# A nanobody interface with ribonuclease P protein component 1

## The starting complex

The starting design is a 125-residue nanobody (VHH), modelled against ribonuclease P protein component 1. It lies across the target's N-terminal loop and an adjacent strand. Nothing here rests on binding measurements: the structures and all effects are predicted.

Target sequence: MITPQNILRHELTGLDVRVEQAQNQYLNGISGLVVRETRHMVFVKTGTGVKKVAKKGVIFRFTLPSGKRVDVTGAVLDMAPEKRINMRIKR

Starting design: QVQLQESGGGLVQAGGSLRLSCAASGHTLRNYWMGWFRQAPGKEREFVGAINSRGGIRSYADSVKDRFTISRDNAKNTVYLEMNNLKPEDTAVYYCAAQREDEDVEFDEGNIDYWGQGTQVTVSS

Predicted complex (target, then binder):
């Protein structure tokens, strides 16, 4: 189950997202469904179409399946999704 | 060996703002989730908000979302709770909490390693 503690190890596709704060003010308030993630970008399906949002300079608010909302500084996501998901602490 | 000390509480009118601080001593808390819980009289202690060790991940209770902001300064070994648009239902003792960061363990009252002493926040109407 995805949690605030393990969100960095999960695919973001399928999560609801809102841009809570962005250095580029025109990105503020973009919200919708994450449909694609690349090394540097999150693609958000909104009511008006798919928006491409750079990870750096943005704070994202994700809504998890549990209903919990998690604010994530986009710079911590700014890497290839497969690399991020596989950066696990050995057990 | 770690002591957490809250400050910044007090009496404020509804709609007002307060900033709580929690200074840690004994050890640096670089590898800890830090957060705040609160307890109103006659109620169970409830989660308010939390921030991970590096500060890039934050979560909040729905009741305080968009009004409260958690932040931390690891160089000062200090965590902050900025509270805006305060309401009478925010009246409580606010406790600082530290939990060693572990991706497999939720930040939860039952998993807290260190608790602060608490600071009273009273919001009058």
């Amino acid at each position: 189950m995805i949690t605030p503690q393990n969100i960095l190890r999960h695919e973001l596709t399928g999560l609801d997202v809102r841009v809570e704060q962005a250095q580029n003010q025109y990105l503020n308030g973009i919200s919708g469904l994450v449909v694609r993630e690349t090394r540097h970008m999150v693609f958000v399906k909104t009511g008006t179409g798919v928006k491409k949002v750079a990870k750096k300079g943005v704070i994202f608010r994700f809504t998890l399946p549990s209903g919990k909302r998690v604010d994530v500084t986009g710079a911590v996501l700014d890497m290839a999704p497969e690399k991020r998901i596989n950066m696990r602490i050995k057990r | 060996q770690v002591q957490l000390q809250e400050s910044g509480g007090g009496l404020v009118q509804a709609g007002g703002s307060l900033r709580l601080s929690c200074a840690a001593s004994g050890h640096t808390l670089r590898n800890y989730w830090m957060g705040w819980f609160r307890q109103a009289p006659g109620k169970e202690r409830e989660f308010v908000g939390a921030i991970n060790s590096r500060g890039g991940i934050r979560s909040y209770a729905d009741s305080v979302k968009d009004r409260f902001t958690i932040s931390r300064d690891n160089a000062k070994n200090t965590v902050y709770l900025e509270m805006n648009n305060l309401k009478p239902e925010d009246t409580a003792v606010y406790y600082c909490a530290a939990q060693r960061e572990d991706e497999d363990v939720e930040f939860d009252e039952g998993n807290i390693d260190y608790w602060g002493q608490g600071t009273q926040v009273t919001v009058s109407s």

Residues are numbered sequentially along each chain, not by an antibody scheme. In CDR2, the backbones of Gly56 and Arg58 hydrogen-bond to those of target Thr73 and Asp71, while Ile57 rests against target Leu8. Trp33 of CDR1 covers target Pro4 and Gln5. The CDR3 residues Glu103, Asp104 and Glu106 form salt bridges with target Arg9, Arg91 and Lys68 respectively, and framework Asp66 pairs with target Arg61.

Each step modifies the best design so far, called the parent, and is compared with it. Changes always refer to binder residues.

## The CDR3 acids and the CDR2 loop

Consider first Asp104Gly. It is predicted to hurt binding greatly. The carboxylate that paired with target Arg91 is gone, and the variant has no reliable placement on the target. Glycine may also loosen the loop that presents the neighboring acids.

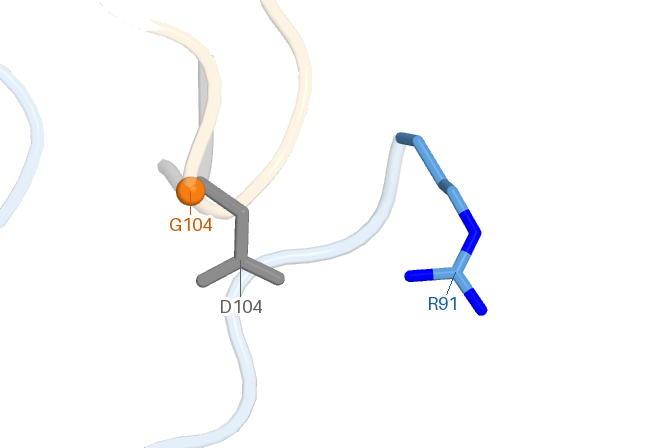
Asp104Gly is shown with target Arg91, with the old side chain in gray, the new in orange and target residues in blue. Each close-up shows one of several predicted models, with close polar atoms joined by dashes; the text counts only contacts that most of the models share.

Binding is next assessed for Ile57Ala with Asp102Leu, and the variant is predicted to bind far less strongly than the parent. No convincing complex emerges. Alanine shortens the side chain that met target Leu8, while leucine replaces an acid that only grazed target Gln5. The first seems the likelier cause, but the pair does not separate them.

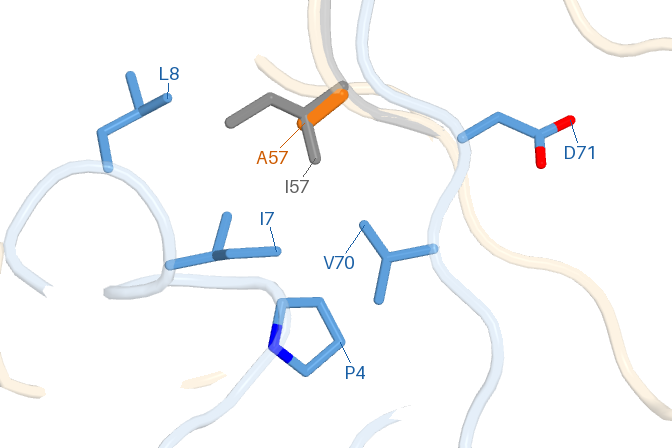
Ile57Ala, laid onto the parent's pose, is shown with target Pro4, Ile7, Leu8, Val70 and Asp71.

Introduced into the binder, Asp104Met gives a lower predicted affinity. Methionine makes no lasting contact where aspartate bridged to target Arg91. Both uncharged replacements thus fare worse, suggesting that the charge is useful here.

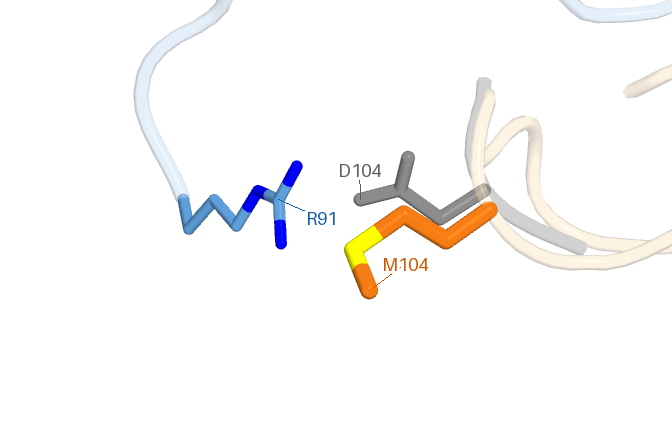
Asp104Met is shown with target Arg91.

For Arg54Ala, the predicted outcome is essentially unchanged affinity. Neither side chain engages the target consistently, so little is lost by shortening it. The starting design remains the parent.

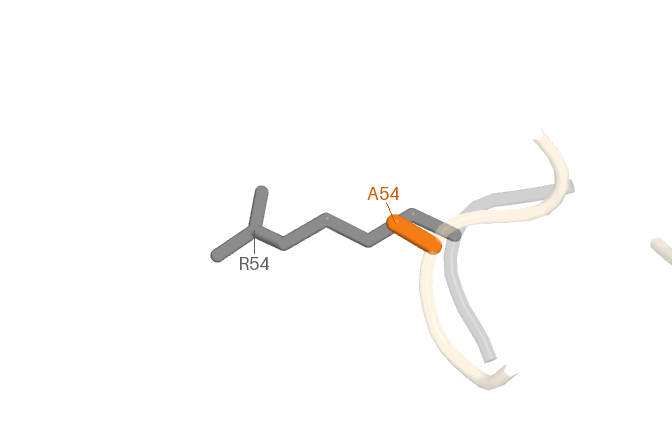
Arg54Ala is shown, with no target residue near enough to be drawn.

## The strand pairing and the contacts at Thr3 and Gln5

Take Gly56Met together with Ile57Tyr. The pair is predicted to weaken binding severely, and the model finds no dependable binding mode. Both changes add bulk where the parent pairs with target Thr73 and touches target Leu8. Crowding is plausible, though either change could be responsible.

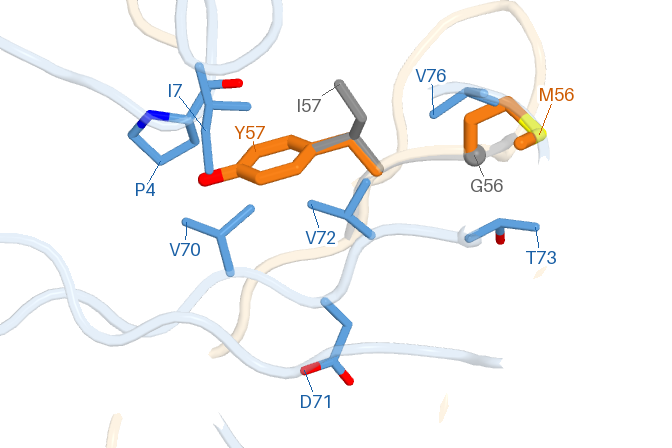
Gly56Met and Ile57Tyr, laid onto the parent's pose, are shown with target Pro4, Ile7, Val70, Asp71, Val72, Thr73 and Val76.

The variant carrying Gly55Arg and Glu106Asp is expected to bind much less strongly than the parent. Its position on the target is uncertain. Arginine replaces a glycine that brushed target Thr73, and the shorter aspartate may not reach target Thr3 and Lys68 as glutamate did. Their contributions cannot be told apart.

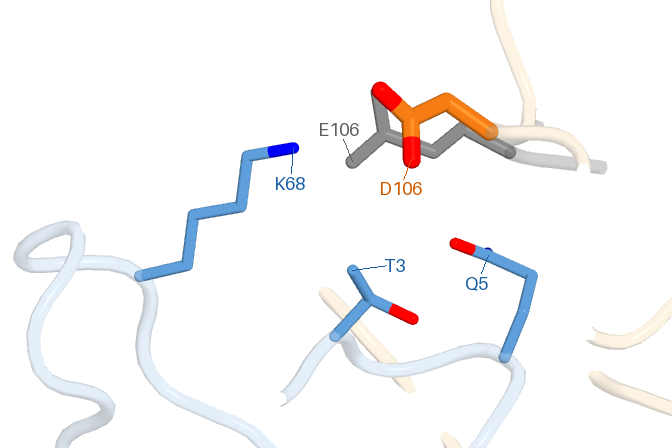
Glu106Asp is shown with target Thr3, Gln5 and Lys68.

With Val105Glu in place, computed affinity is reduced. Position 105 only skims target Gln5 before and after, but binder Glu106 loses its contact with target Thr3, and Phe107 its backbone hydrogen bond to target Gln5. Another acid in this acidic loop may shift its neighbors.

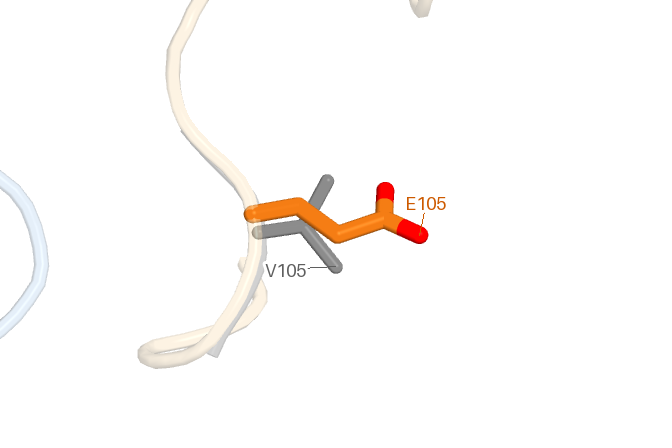
Val105Glu is shown, with no target residue within drawing range.

For Gly56Val, the prediction is a large loss of affinity. The parent's backbone bond to target Thr73 gives way to a complex that cannot be placed with confidence. A purely nonpolar side chain may be poorly accommodated beside the polar groups of the strand edge.

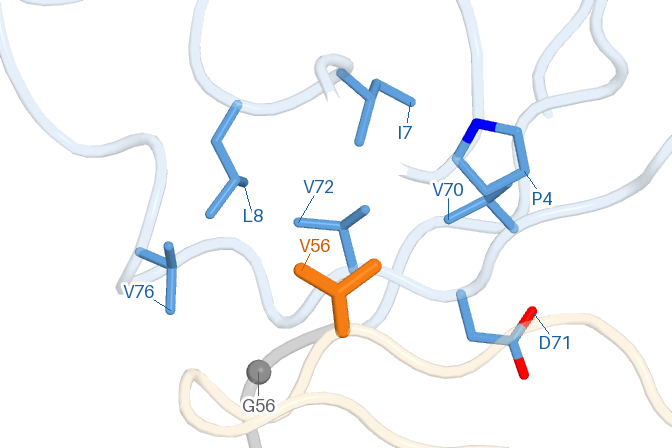
Gly56Val is shown with target Pro4, Ile7, Leu8, Val70, Asp71, Val72 and Val76.

Consider Gly56Ser at the same position. It is predicted to leave binding about the same. Serine keeps the backbone pairing, adds a hydrogen bond with target Thr73 and touches target Val76. Binder Arg58, however, loses its own bond to Thr73, which may cancel the benefit. The change is not retained.

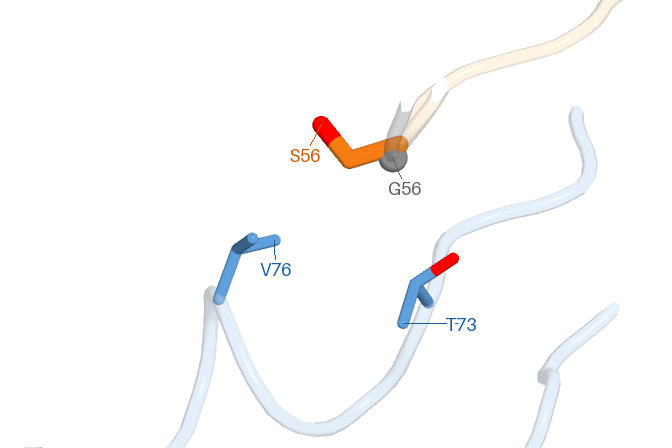
Gly56Ser is shown with target Thr73 and Val76.

## The CDR3 periphery and the middle of CDR2

When Asp102Asn is assessed, the variant is predicted to bind more strongly, and it becomes the parent. The amide still grazes target Gln5 and now also brushes target Arg91. Such faint contacts do not explain the gain, although removing one charge may ease repulsion within CDR3.

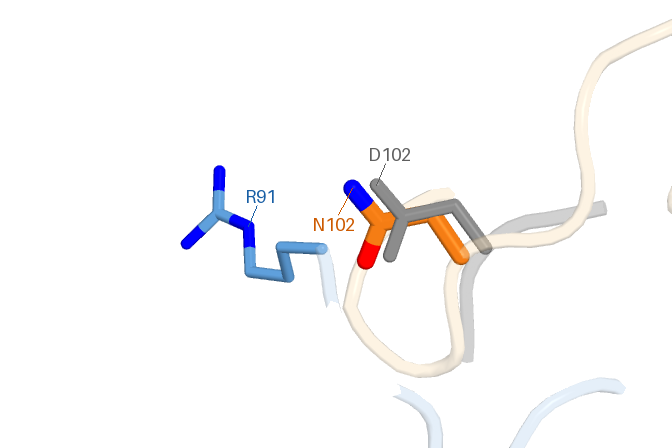
Asp102Asn is shown with target Arg91.

Introduced together, Ile57Phe and Arg58Thr sharply compromise predicted affinity. No trustworthy arrangement remains to show the parent's contacts with target Leu8 and Asp71. An aromatic ring may fit poorly in the space isoleucine occupied, but threonine could also contribute.

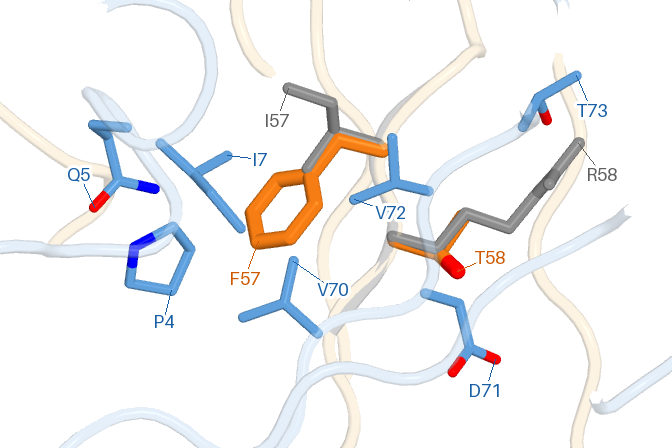
Ile57Phe and Arg58Thr, laid onto the parent's pose, are shown with target Pro4, Gln5, Ile7, Val70, Asp71, Val72 and Thr73.

For Gly56Thr with Gln99Arg, the predicted outcome is a gain of affinity, and both changes are carried forward. Threonine preserves the backbone pairing, adds a hydrogen bond with target Thr73 and nestles against Thr73 and Val76. Position 99 makes no stable contact before or after.

Elsewhere, binder Phe47 reaches target Lys68, Ser59 meets Pro4, and Tyr60 pairs its backbone with Arg69. Two like-charge approaches disappear, binder Lys65 to target Arg61 and binder Asp66 to target Glu20, as does the contact of binder Glu103 with target Asn6. Threonine resembles valine in shape and shares serine's hydroxyl, suggesting that the hydroxyl makes a side chain acceptable here. The gain nevertheless belongs to the pair, since neither change is tested alone.

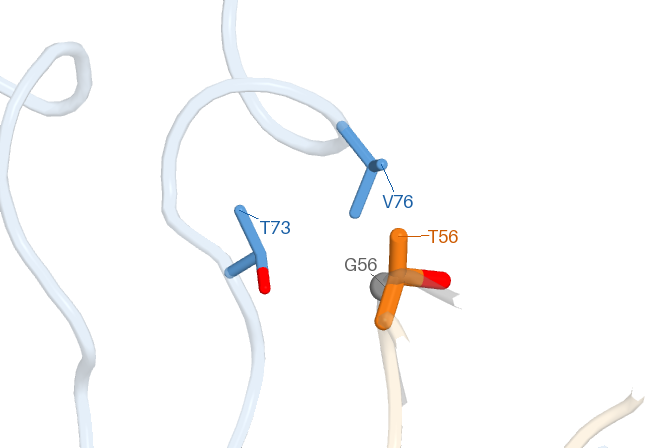
Gly56Thr is shown with target Thr73 and Val76.

Next comes Phe107Tyr. It is predicted to make little difference to binding. Phenylalanine now only skims target Gln5 and Lys68, and the tyrosine variant restores a backbone hydrogen bond to Gln5. Binder Glu103 regains target Asn6, but Phe47 leaves target Lys68 and Asp66 again approaches target Glu20. These shifts appear to balance, and the parent stands.

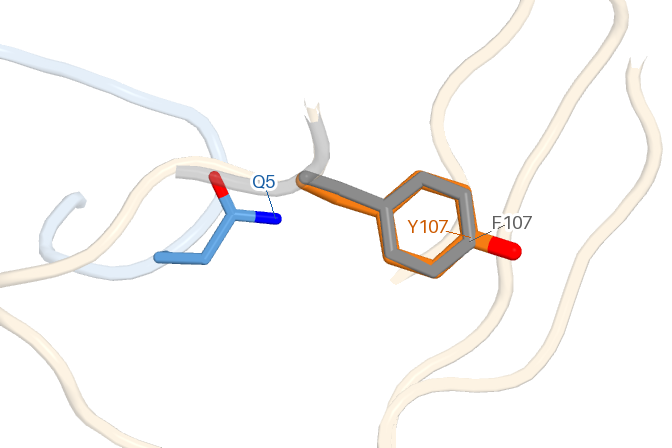
Phe107Tyr is shown with target Gln5.

## The CDR2 strand and the far end of CDR3

Assessed alone, Ile57Ser is predicted to bind far less strongly than the parent. Serine gives up the contact with target Leu8 and merely brushes target Val70, Asp71 and Val72. Binder Thr56 also loses one hydrogen bond with target Thr73, although Glu103 recovers target Asn6. This single change suggests that hydrophobic packing at position 57 both contributes directly and steadies the strand pairing.

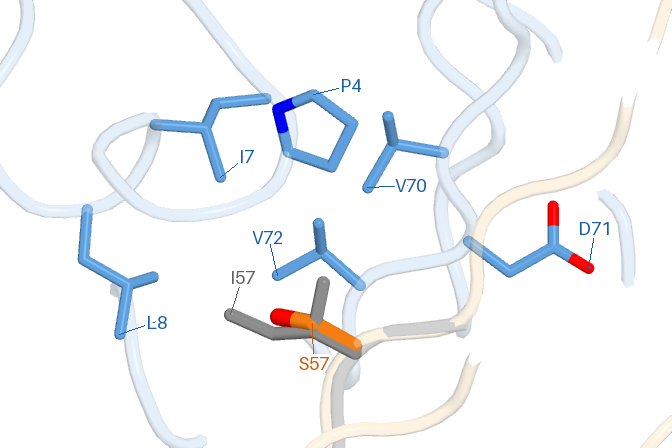
Ile57Ser is shown with target Pro4, Ile7, Leu8, Val70, Asp71 and Val72.

Placed in the binder, Thr56Asn and Ile57Gln give a much lower computed affinity. The complex is no longer well defined. Two polar amides replace the residues that fitted against target Thr73, Val76 and Leu8. The result agrees with a hydrophobic requirement at position 57, without isolating it.

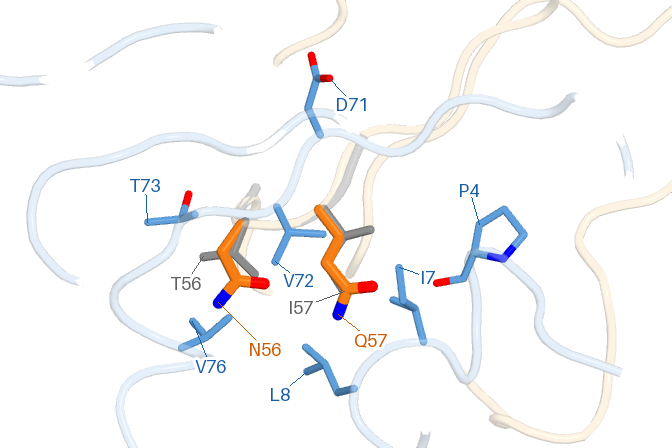
Thr56Asn and Ile57Gln are shown with target Pro4, Ile7, Leu8, Asp71, Val72, Thr73 and Val76.

For Gly55Pro with Glu106Tyr, a large loss of affinity is predicted. Proline loses glycine's faint touch on target Thr73, while tyrosine keeps the contact with target Thr3. Binder Thr56 drops a hydrogen bond with Thr73, and Glu103 exchanges its salt bridge to target Arg9 for a backbone hydrogen bond. Binder Val105 settles against target Gln5. Proline may distort CDR2 and tyrosine may displace CDR3, and either could account for the loss.

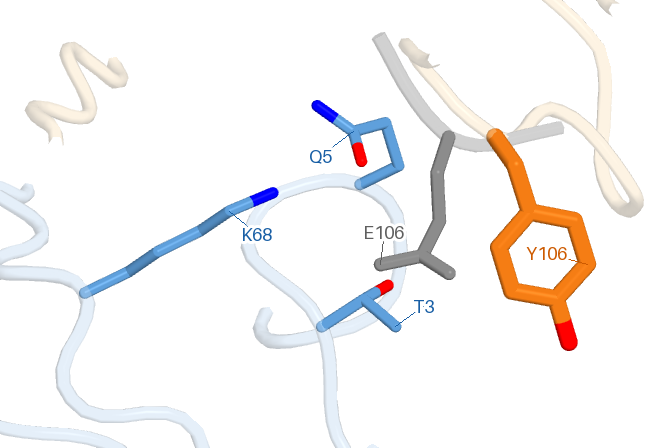
Glu106Tyr is shown with target Thr3, Gln5 and Lys68.

Consider Arg58Ser combined with Phe107Leu. Predicted binding stays about level, and neither is kept. Serine maintains the bond to target Asp71, which needs only the backbone, and Leu107 makes a backbone hydrogen bond to target Gln5. Binder Ile57 gains target Val72, while Asp104 and Glu106 bridge to target Arg88 and Lys68. These additional contacts bring no evident advantage.

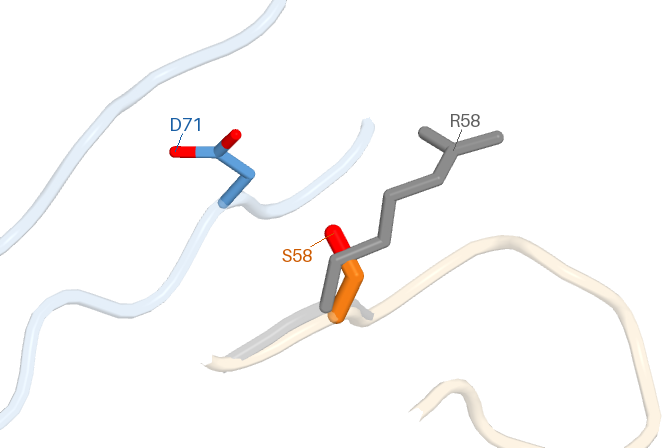
Arg58Ser is shown with target Asp71.

The Ser59Tyr variant is predicted to bind more strongly than the parent, and the change is retained. Serine touched only target Pro4, whereas tyrosine lies against Pro4 and Val70 and hydrogen-bonds to Gln5. A ring with a polar tip seems well suited to this mixed surface. Binder Glu103 regains target Asn6 and Glu106 bridges to target Lys68, while Phe47 loses Lys68 and Tyr60 loses its backbone bond to target Arg69.

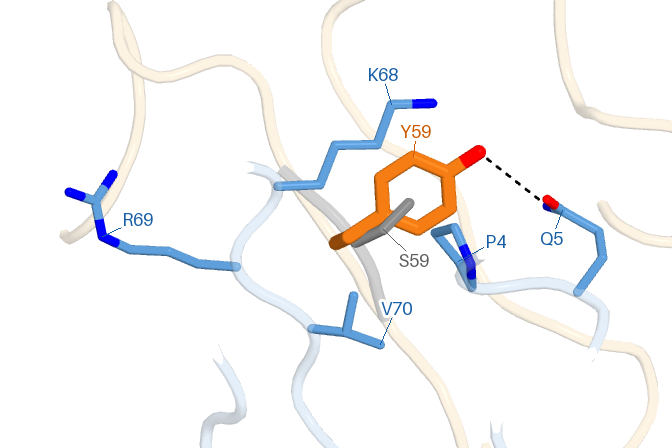
Ser59Tyr is shown with target Pro4, Gln5, Lys68, Arg69 and Val70.

## The resulting interface

The best design carries Gly56Thr, Ser59Tyr, Gln99Arg and Asp102Asn. Its interface is modelled with confidence, and it is predicted to bind far better than the starting design.

Final design: QVQLQESGGGLVQAGGSLRLSCAASGHTLRNYWMGWFRQAPGKEREFVGAINSRGTIRYYADSVKDRFTISRDNAKNTVYLEMNNLKPEDTAVYYCAARRENEDVEFDEGNIDYWGQGTQVTVSS

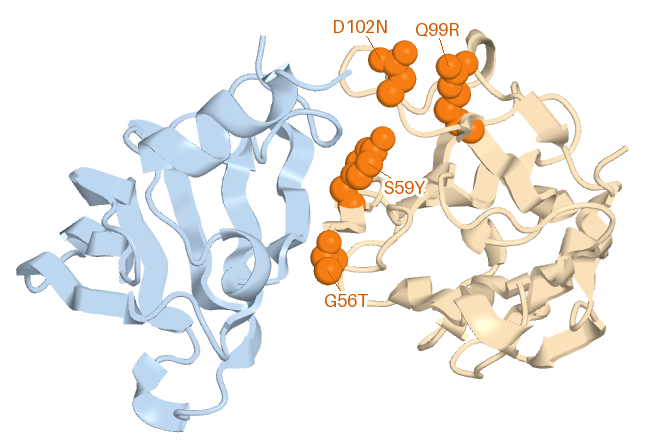
The whole final complex is shown with the target in pale blue, the binder in pale orange and the side chains that differ from the start as orange spheres.

The predictions favor a CDR2 that pairs its backbone with target Asp71 and Thr73. Along it, they favor a small hydroxyl-bearing residue at binder position 56, isoleucine at 57 against target Leu8, and tyrosine at 59 over target Pro4, Gln5 and Val70. Position 58 appears to contribute mainly through its backbone, and positions 54 and 107 tolerate the replacements tried.

Around this center, binder Trp33 covers target Pro4 and Gln5, and acids meet the target's basic residues: Glu103 with Arg9, Glu106 with Lys68, Asp62 with Arg69 and Asp66 with Arg61. Of these binder residues, only Glu106 is varied, and never alone. Asp104 also seems worth keeping, although its salt bridge is absent from the final model.

More negative charge is not always favored, since asparagine is preferred to aspartate at 102 and valine to glutamate at 105. The predictions also argue against valine at 56 and serine at 57 and, on the weaker evidence of paired changes, against any other replacement tried for Ile57, Gly55 or Glu106.